# Reading a nanobody interface on a cyclophilin-like protein

The target is a cyclophilin-like domain-containing protein, and the sequence shown may be just one domain of it.

Target sequence: MSLALIINGTTLHVTLANNSSAEELKKKLSSGNVTINMKDYSNFEKVGDLGFSLPTNDEDIHTDFGDLILYEGHYFVIYYDKNHWNFTKIGKIQNISQNELKKLLGSGNVTVTLKLGSN

The site lies mostly on strands, which supply Y41, F44, E45, V47, Y71, Y75, V77, Y79, N83, H84, W85 and F87. Loops add S42, D81 and K82.

The binder is a 123-residue nanobody with three binding loops, CDR1 to CDR3. Its numbering is sequential and follows no antibody scheme.

Starting sequence: QLQLVETGGGLVKPGGSLRLSCVVSGFTIIDRFVAWVRQAPGKELEWVSSIFALRGATYYEDSVKGRFTISTDNAKNTLYLQMSSLKPEDTAVYYCARQSSNLFFLGNRFDHWGQGTQVTVSS

The predicted pose of the binder on its target:
């Protein structure tokens, strides 16, 4: 079963990481979709609070556009450019260019929805 | 040992300019968010500006945009704040600080600080 990320009515396919963080997220989504109000910080990252905690699997990670990151167990981060830190990878948005992702996310705050993918 | 040492403060008239320097040892400034944070008399700490030099990314508090410029000299491991069009409201102790993580969202969480340099803007 795949995961979907919905931004401004557009549904994006997410390939999940193989870790307990991603597995627990899938379990949460089986009980309903998760909507996250995200803020933009300086055209660098979109950050929102999940509203719940997940186990962390922090590693030395070099991010790129489309990377979905868990930070401190409850911050959900969408990267649309490069960073480097101890992060937990949740997954990666597939089949989108950096410019398309930037345009879809917009320059300000954005509300996104995570849901389980359809068959 | 981590050290951040600020210099360049002083007394300046409104409309004047100053350049602050922060010499850093114990880490390489190009790999971290580093910032200027100020504290006016009787006020809380206020974030002023941050830079992530590896990517050339700079960020400014709204009231200083267009007047202040943050930069680095990576060979000297030194952070600068060029201040122009100074106002009495800019009077504060200015601190150089290292952000505790590379998430800009958490830019008000600092793990290492300099001792500060006084800037006084007065006629």
């Amino acid at each position: 079963m795949s995961l979907a990320l919905i931004i401004n009515g557009t549904t994006l396919h997410v390939t999940l990481a193989n870790n307990s963080s991603a597995e627990e997220l899938k379990k949460k989504l089986s009980s309903g979709n998760v909507t996250i109000n995200m803020k933009d910080y300086s055209n660098f990252e979109k950050v929102g609070d999940l509203g719940f905690s997940l186990p962390t699997n922090d590693e030395d990670i070099h991010t790129d556009f489309g990377d979905l990151i868990l930070y401190e167990g409850h911050y959900f981060v969408i990267y649309y450019d490069k960073n480097h830190w101890n992060f937990t990878k949740i997954g990666k948005i597939q089949n989108i260019s950096q410019n398309e992702l930037k345009k879809l996310l917009g320059s300000g705050n954005v509300t996104v929805t995570l849901k389980l993918g359809s068959n | 040992q981590l050290q951040l040492v600020e210099t360049g403060g002083g007394l300046v008239k409104p409309g004047g300019s100053l350049r602050l320097s922060c010499v850093v040892s114990g880490f390489t400034i190009i790999d971290r968010f580093v910032a200027w944070v100020r504290q006016a008399p009787g006020k809380e700490l206020e974030w002023v500006s941050s830079i992530f030099a590896l990517r050339g990314a700079t960020y400014y508090e709204d009231s200083v945009k267009g007047r202040f410029t943050i930069s680095t000299d990576n060979a000297k491991n030194t952070l600068y704040l060029q201040m122009s069009s100074l106002k009495p409201e800019d009077t504060a102790v200015y601190y150089c600080a290292r952000q505790s993580s590379n998430l800009f969202f958490l830019g008000n969480r600092f793990d290492h600080w300099g001792q500060g340099t006084q800037v006084t803007v007065s006629s």

All structures and binding effects here, however plausible, are computed rather than measured. Each variant is compared with the current lead. At first that is the starting design, which cannot be placed reliably on the target.

## 1. N102L

Problem: Is N102L, in the binder's CDR3, a gain, a loss or neutral for predicted binding?

Solution: A loss. Leucine replaces a polar amide with a hydrocarbon of similar size, giving up side-chain hydrogen bonding. Neither design has a dependable pose, so no particular contact can be blamed.

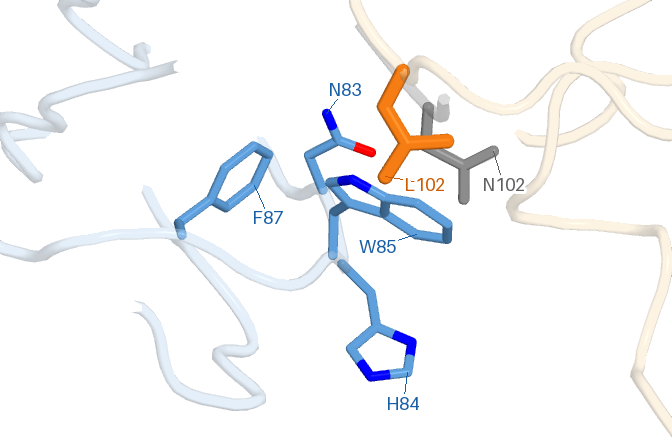
N102L, with the old side chain in gray, the new one in orange, and target N83, H84, W85 and F87 in blue. Only one of the repeated predictions is pictured each time, with dashes for its possible hydrogen bonds; the description keeps to bonds found in a majority of the models.

## 2. N102D

Problem: N102D is predicted to impair recognition of the target. True?

Solution: True. Aspartate keeps nearly the shape of asparagine but trades a hydrogen-bond donor for a negative charge. Shape alone seems insufficient, though the binder's placement remains uncertain.

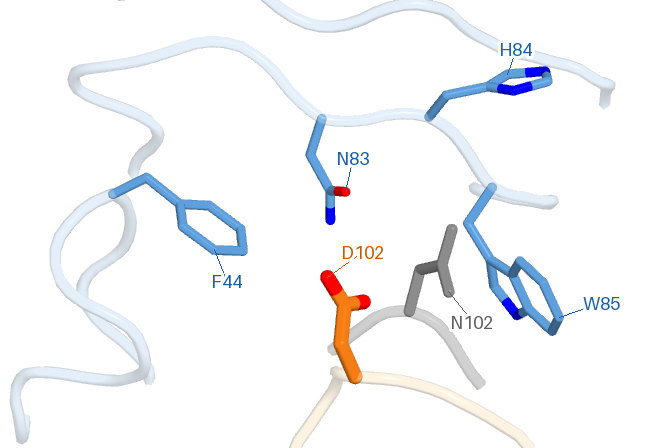
N102D with target F44, N83, H84 and W85.

## 3. N102Y

Problem: Is N102Y tolerated without loss of predicted affinity?

Solution: No, predicted affinity is lost. Tyrosine offers a large ring to a site rich in aromatics, yet no clear binding arrangement emerges.

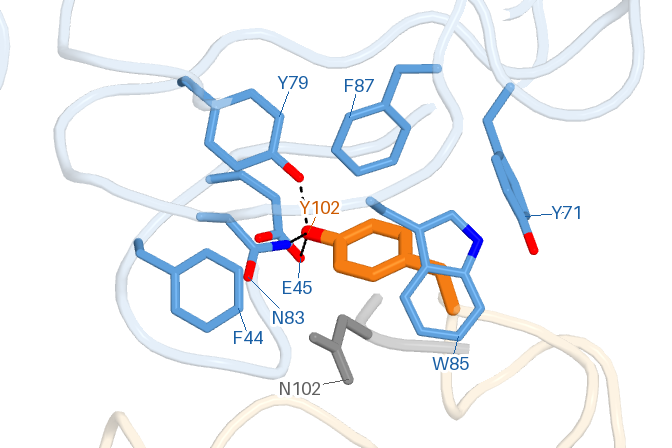
N102Y with target F44, Y71, Y79, N83, W85 and F87.

## 4. N102K

Problem: Would N102K be expected to compromise the binder's hold on the target?

Solution: Yes, the modelled hold weakens, and the pose is still unresolved. Aliphatic, acidic, aromatic and now basic replacements all trail asparagine, suggesting that this position prefers a compact, neutral, polar residue.

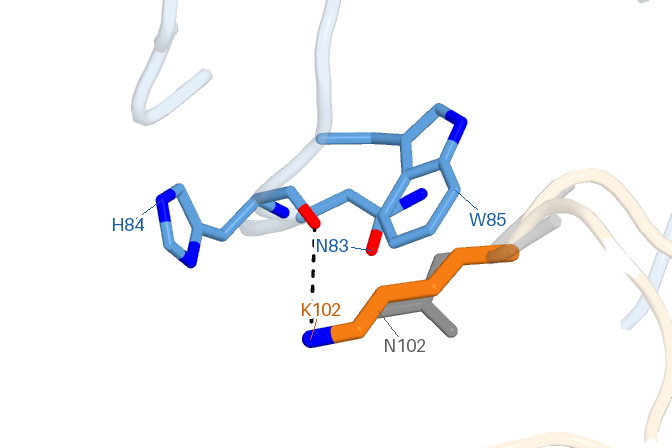
N102K with target N83, H84 and W85.

## 5. S101M

Problem: Tell me whether S101M, next door in CDR3, gains or loses predicted affinity.

Solution: It loses predicted affinity. Methionine is much longer than serine and lacks its hydroxyl, but without a trustworthy pose we cannot say which matters. The starting design remains the current lead.

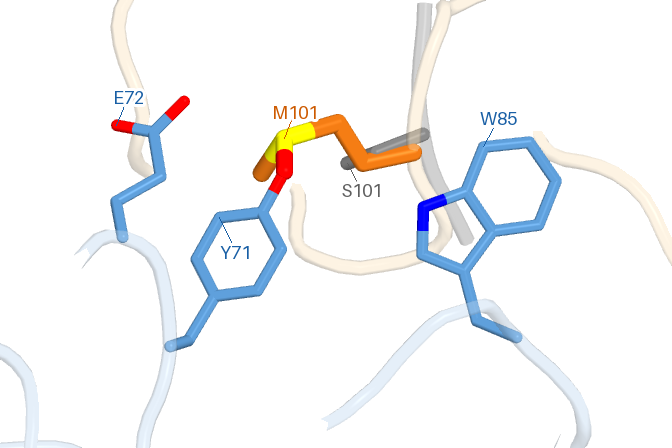
S101M with target Y71, E72 and W85.

## 6. F33I

Problem: What's the likely effect of F33I, in CDR1?

Solution: A predicted gain in binding, and this variant becomes the current lead. The binder now takes a definite pose, although its I33 makes no consistent contact with the target. The benefit may be indirect: removing the ring could let neighboring loops settle.

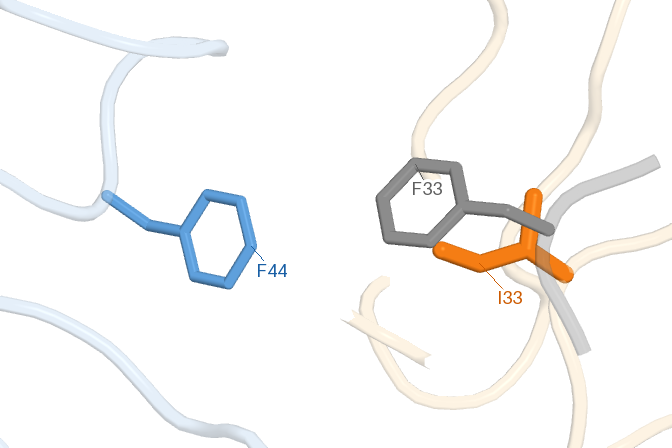
F33I with target F44.

## 7. F104W

Problem: Label F104W, in CDR3, as gain, loss or neutral for predicted binding.

Solution: Neutral. Binder F104 rests against target S42 and F44. Tryptophan stays against S42 and adds a hydrogen bond to it, but leaves F44. These changes may roughly cancel, and the current lead keeps F104.

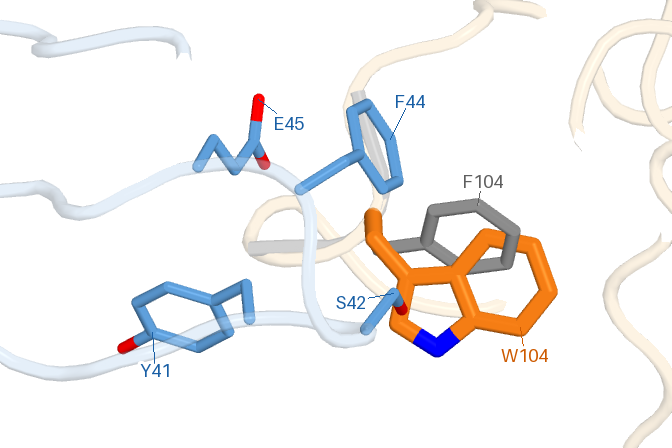
F104W with target Y41, S42, F44 and E45.

## 8. S101L

Problem: S101L would impair modelled recognition of the target. True?

Solution: True, recognition is predicted to suffer. In the current lead, S101 lies against target W85, whereas with leucine the binder has no settled position. The space beside that ring may suit serine better than a bulky hydrocarbon.

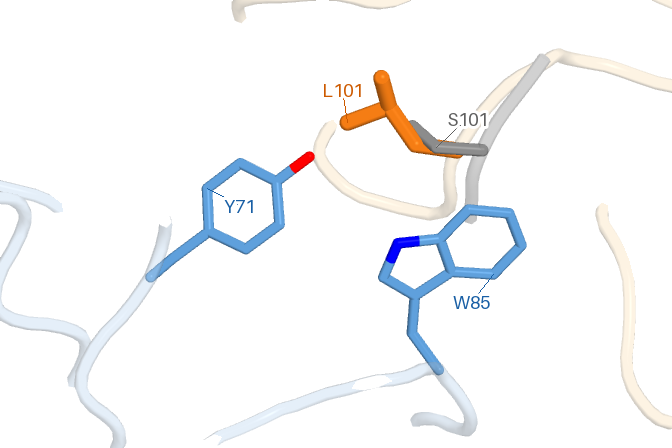
S101L with target Y71 and W85.

## 9. R32W

Problem: Does CDR1 tolerate R32W without loss of predicted affinity?

Solution: No, predicted affinity falls. Binder R32 leans on target W85, and the swap leaves the pose uncertain. Arginine's flexible chain and flat, charged tip often pair well with aromatic rings, a fit that rigid tryptophan may not reproduce.

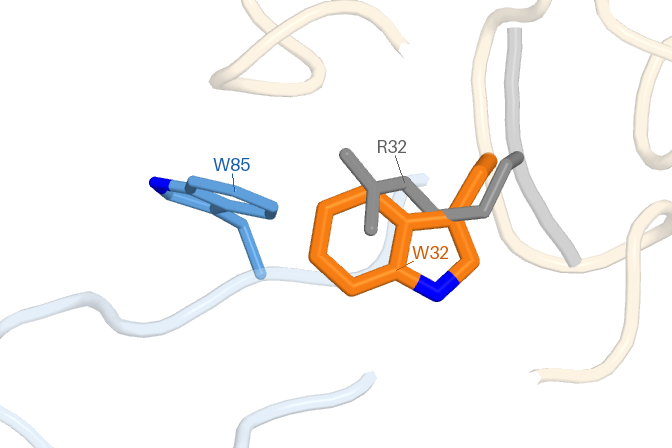
R32W with target W85.

## 10. R55S

Problem: Would R55S, in CDR2, likely compromise the binder's hold?

Solution: Unlikely; the hold is predicted to tighten, and the swap joins F33I in the current lead. Binder R55 touches target F44, D81 and K82 and forms a salt bridge with D81. Serine keeps contact with F44 and D81 but gives up K82 and the bridge.

Elsewhere, binder A57 reaches target F44, and binder F104 and F105 gain backbone hydrogen bonds to target E45. A shorter side chain may allow closer seating, which could be worth more than the salt bridge.

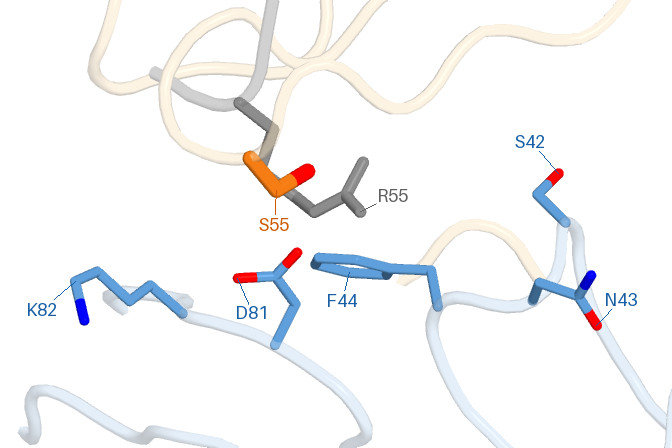
R55S with target S42, N43, F44, D81 and K82.

## 11. S101I

Problem: Does the S101I variant gain or lose predicted affinity?

Solution: It loses a great deal. Serine's contact with target W85 gives way to a complex that cannot be modelled reliably. Like methionine and leucine, isoleucine adds bulk and removes the hydroxyl, and its branch next to the backbone may also strain CDR3.

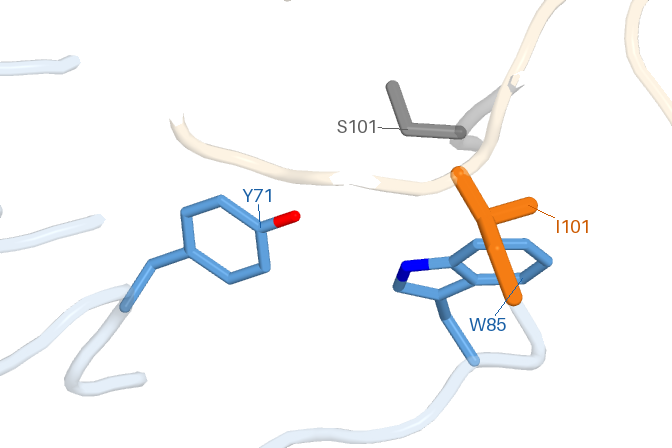
S101I laid onto the earlier design's pose, with target Y71 and W85.

## 12. F105V

Problem: What should we expect from F105V, in CDR3?

Solution: A predicted loss in binding. Binder F105 nestles among target Y41, V47 and Y75. Valine keeps Y41, V47 and the backbone hydrogen bond to target E45, but exchanges Y75 for target K39 and D40.

Binder Y59, L103 and L106 pick up target Y41, V47 and Y75, respectively. These additions apparently cannot replace an aromatic ring in a tyrosine-lined patch.

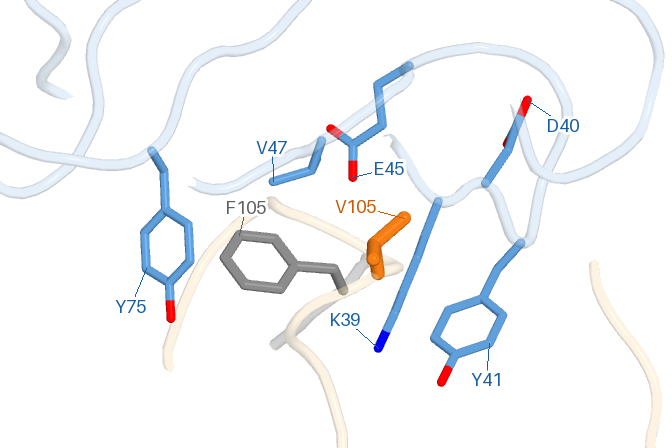
F105V with target K39, D40, Y41, E45, V47 and Y75.

## 13. S100A

Problem: Gain, loss or neutral: how would you label S100A, in CDR3?

Solution: Neutral for predicted binding. Both serine and alanine only graze target W85, so the hydroxyl probably contributes little. Binder F104 gains contact with target E45, and binder F105 with target Y71, without clear benefit. The current lead keeps S100.

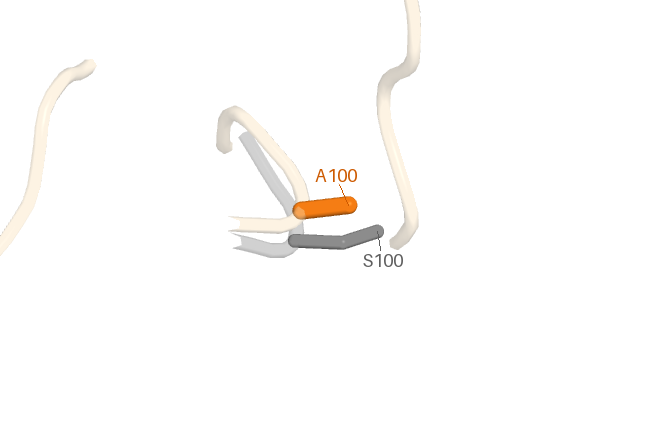
S100A, with no target residue close enough to be drawn.

## 14. F52N

Problem: F52N, in CDR2, would impair recognition of the target. True?

Solution: Not true; predicted recognition improves greatly. Binder F52 presses against target F44 and N83, whereas asparagine leaves F44 and forms a hydrogen bond to N83. Binder S55 shifts from target F44 to K82, and binder Y59 gains target Y41.

A small amide plausibly complements the amide of target N83 better than a nonpolar ring does. F52N joins F33I and R55S in the current lead.

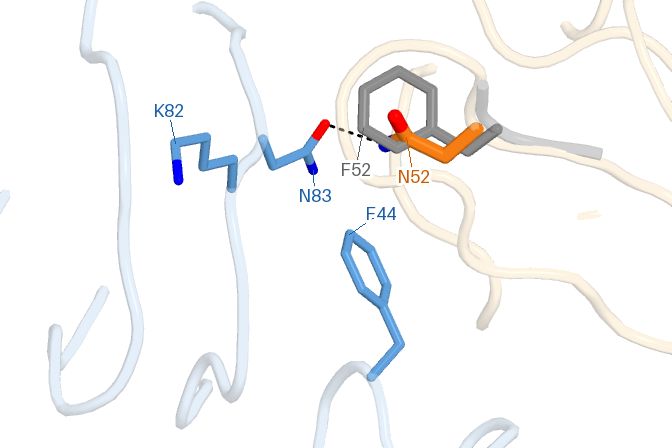
F52N with target F44, K82 and N83.

## 15. S101G

Problem: Is S101G tolerated without loss of predicted affinity?

Solution: No, predicted affinity drops sharply. Glycine only brushes target W85, where serine makes fuller contact. Binder L54 and S55 also lose target K82, although binder F104 gains target Y41.

Glycine may leave a gap and loosen the loop. Since larger residues also fare worse, serine's particular size, its hydroxyl, or both seem to matter.

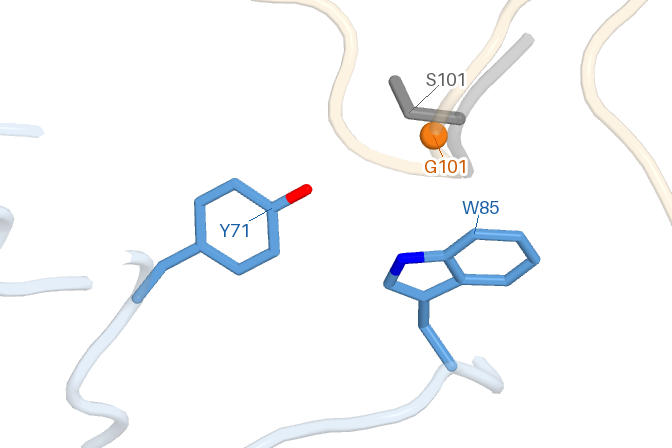
S101G with target Y71 and W85.

## 16. S55M

Problem: Would S55M, in CDR2, likely compromise the hold on the target?

Solution: Yes, the predicted hold weakens severely. Binder S55 sits against target D81 and K82, and with methionine no convincing pose remains. A long, oily chain seems ill suited to this charged loop. Arginine also trails serine here, which points to length as a shared difficulty.

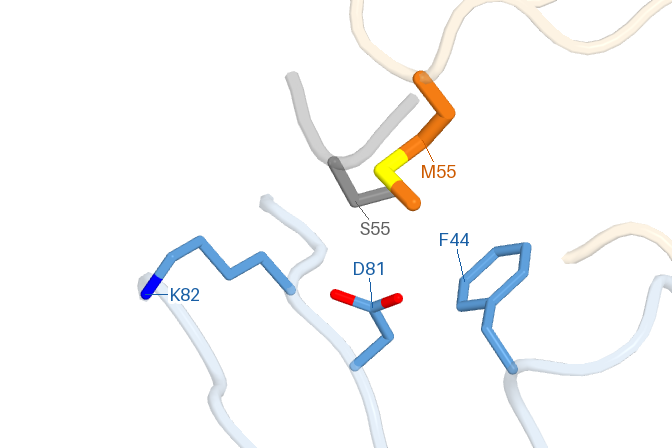
S55M with target F44, D81 and K82.

## 17. L103Y

Problem: Tell me whether L103Y, in CDR3, gains or loses predicted affinity.

Solution: It loses heavily. Binder L103 fits against target Y71 and F87, while the tyrosine variant cannot be placed with confidence. Those rings may enclose a space that accepts leucine but not a longer, rigid side chain with a polar tip.

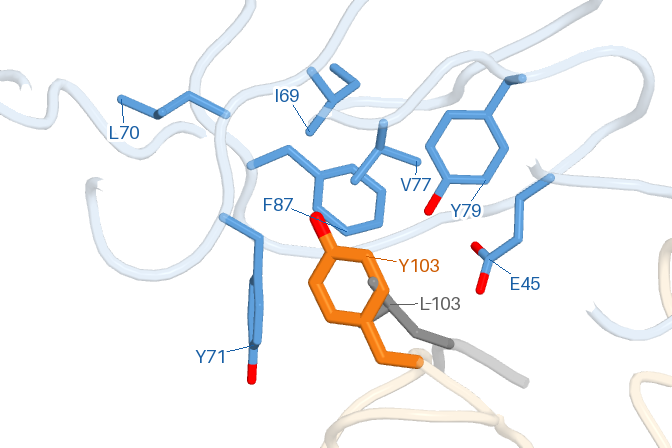
L103Y with target E45, Y71, V77, Y79 and F87.

## 18. F105L

Problem: What's the likely effect of F105L, also in CDR3?

Solution: A large predicted loss in binding. Leucine still touches target Y41, V47 and Y75, but the backbone hydrogen bond to target E45 disappears. Binder Y59 loses target S42, while binder F104 gains target Y41.

Valine keeps that hydrogen bond and still falls short, so the missing ring is the likelier common cause. Losing the bond may add to the cost.

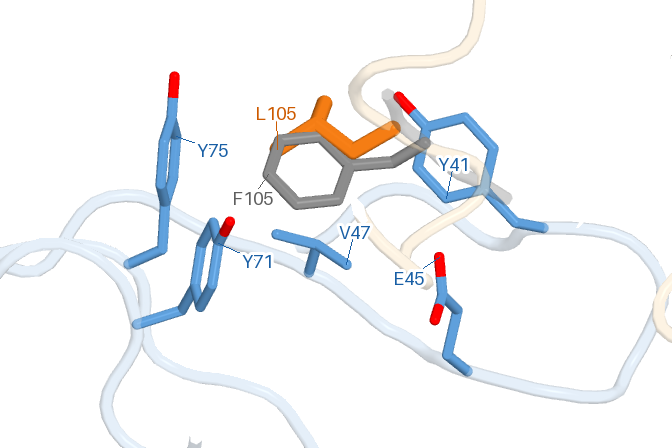
F105L with target Y41, E45, V47, Y71 and Y75.

## What this target wants

The best design of the series carries F33I, F52N and R55S. It ranks far above the start in predicted binding, and its interface is modelled with confidence.

Final sequence: QLQLVETGGGLVKPGGSLRLSCVVSGFTIIDRIVAWVRQAPGKELEWVSSINALSGATYYEDSVKGRFTISTDNAKNTLYLQMSSLKPEDTAVYYCARQSSNLFFLGNRFDHWGQGTQVTVSS

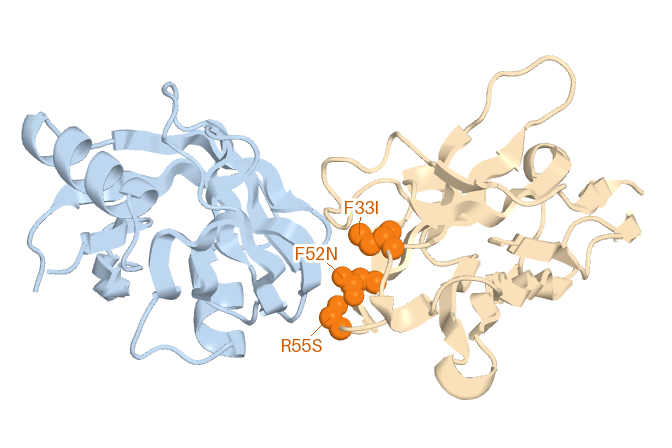
The final complex, with the target in pale blue, the binder in pale orange, and side chains that differ from the start as orange spheres.

The predictions favor a hydrophobic CDR3 stretch laid across the target's aromatic strands. Binder L103 meets target Y71 and F87, binder F104 meets target S42 and F44, binder F105 meets target Y41, V47 and Y75, and binder L106 meets target Y71. Backbone hydrogen bonds to target E45 secure this stretch. Leucine is preferred at binder position 103 and phenylalanine at 105, while 104 also accepts tryptophan.

Around target W85, the models favor the binder's polar R32, S101 and N102. That asparagine also makes a backbone hydrogen bond to target N83 and bonds to the backbone of target H84, which may explain why its replacements fare worse.

In CDR2, small polar side chains are favored: N52 bonding to target N83, and S55 beside target D81 and K82. Binder L54, A57 and Y59 add packing, and binder T58 adds a backbone hydrogen bond to target S42. In CDR1, isoleucine is preferred to phenylalanine at 33, despite making no steady contact.

The predictions argue against long side chains at binder position 55, against glycine or bulky hydrophobics at 101, and against trading the ring at 105 for an aliphatic group. Aromatic as this site is, they also disfavor the rings tried at 32, 52, 102 and 103.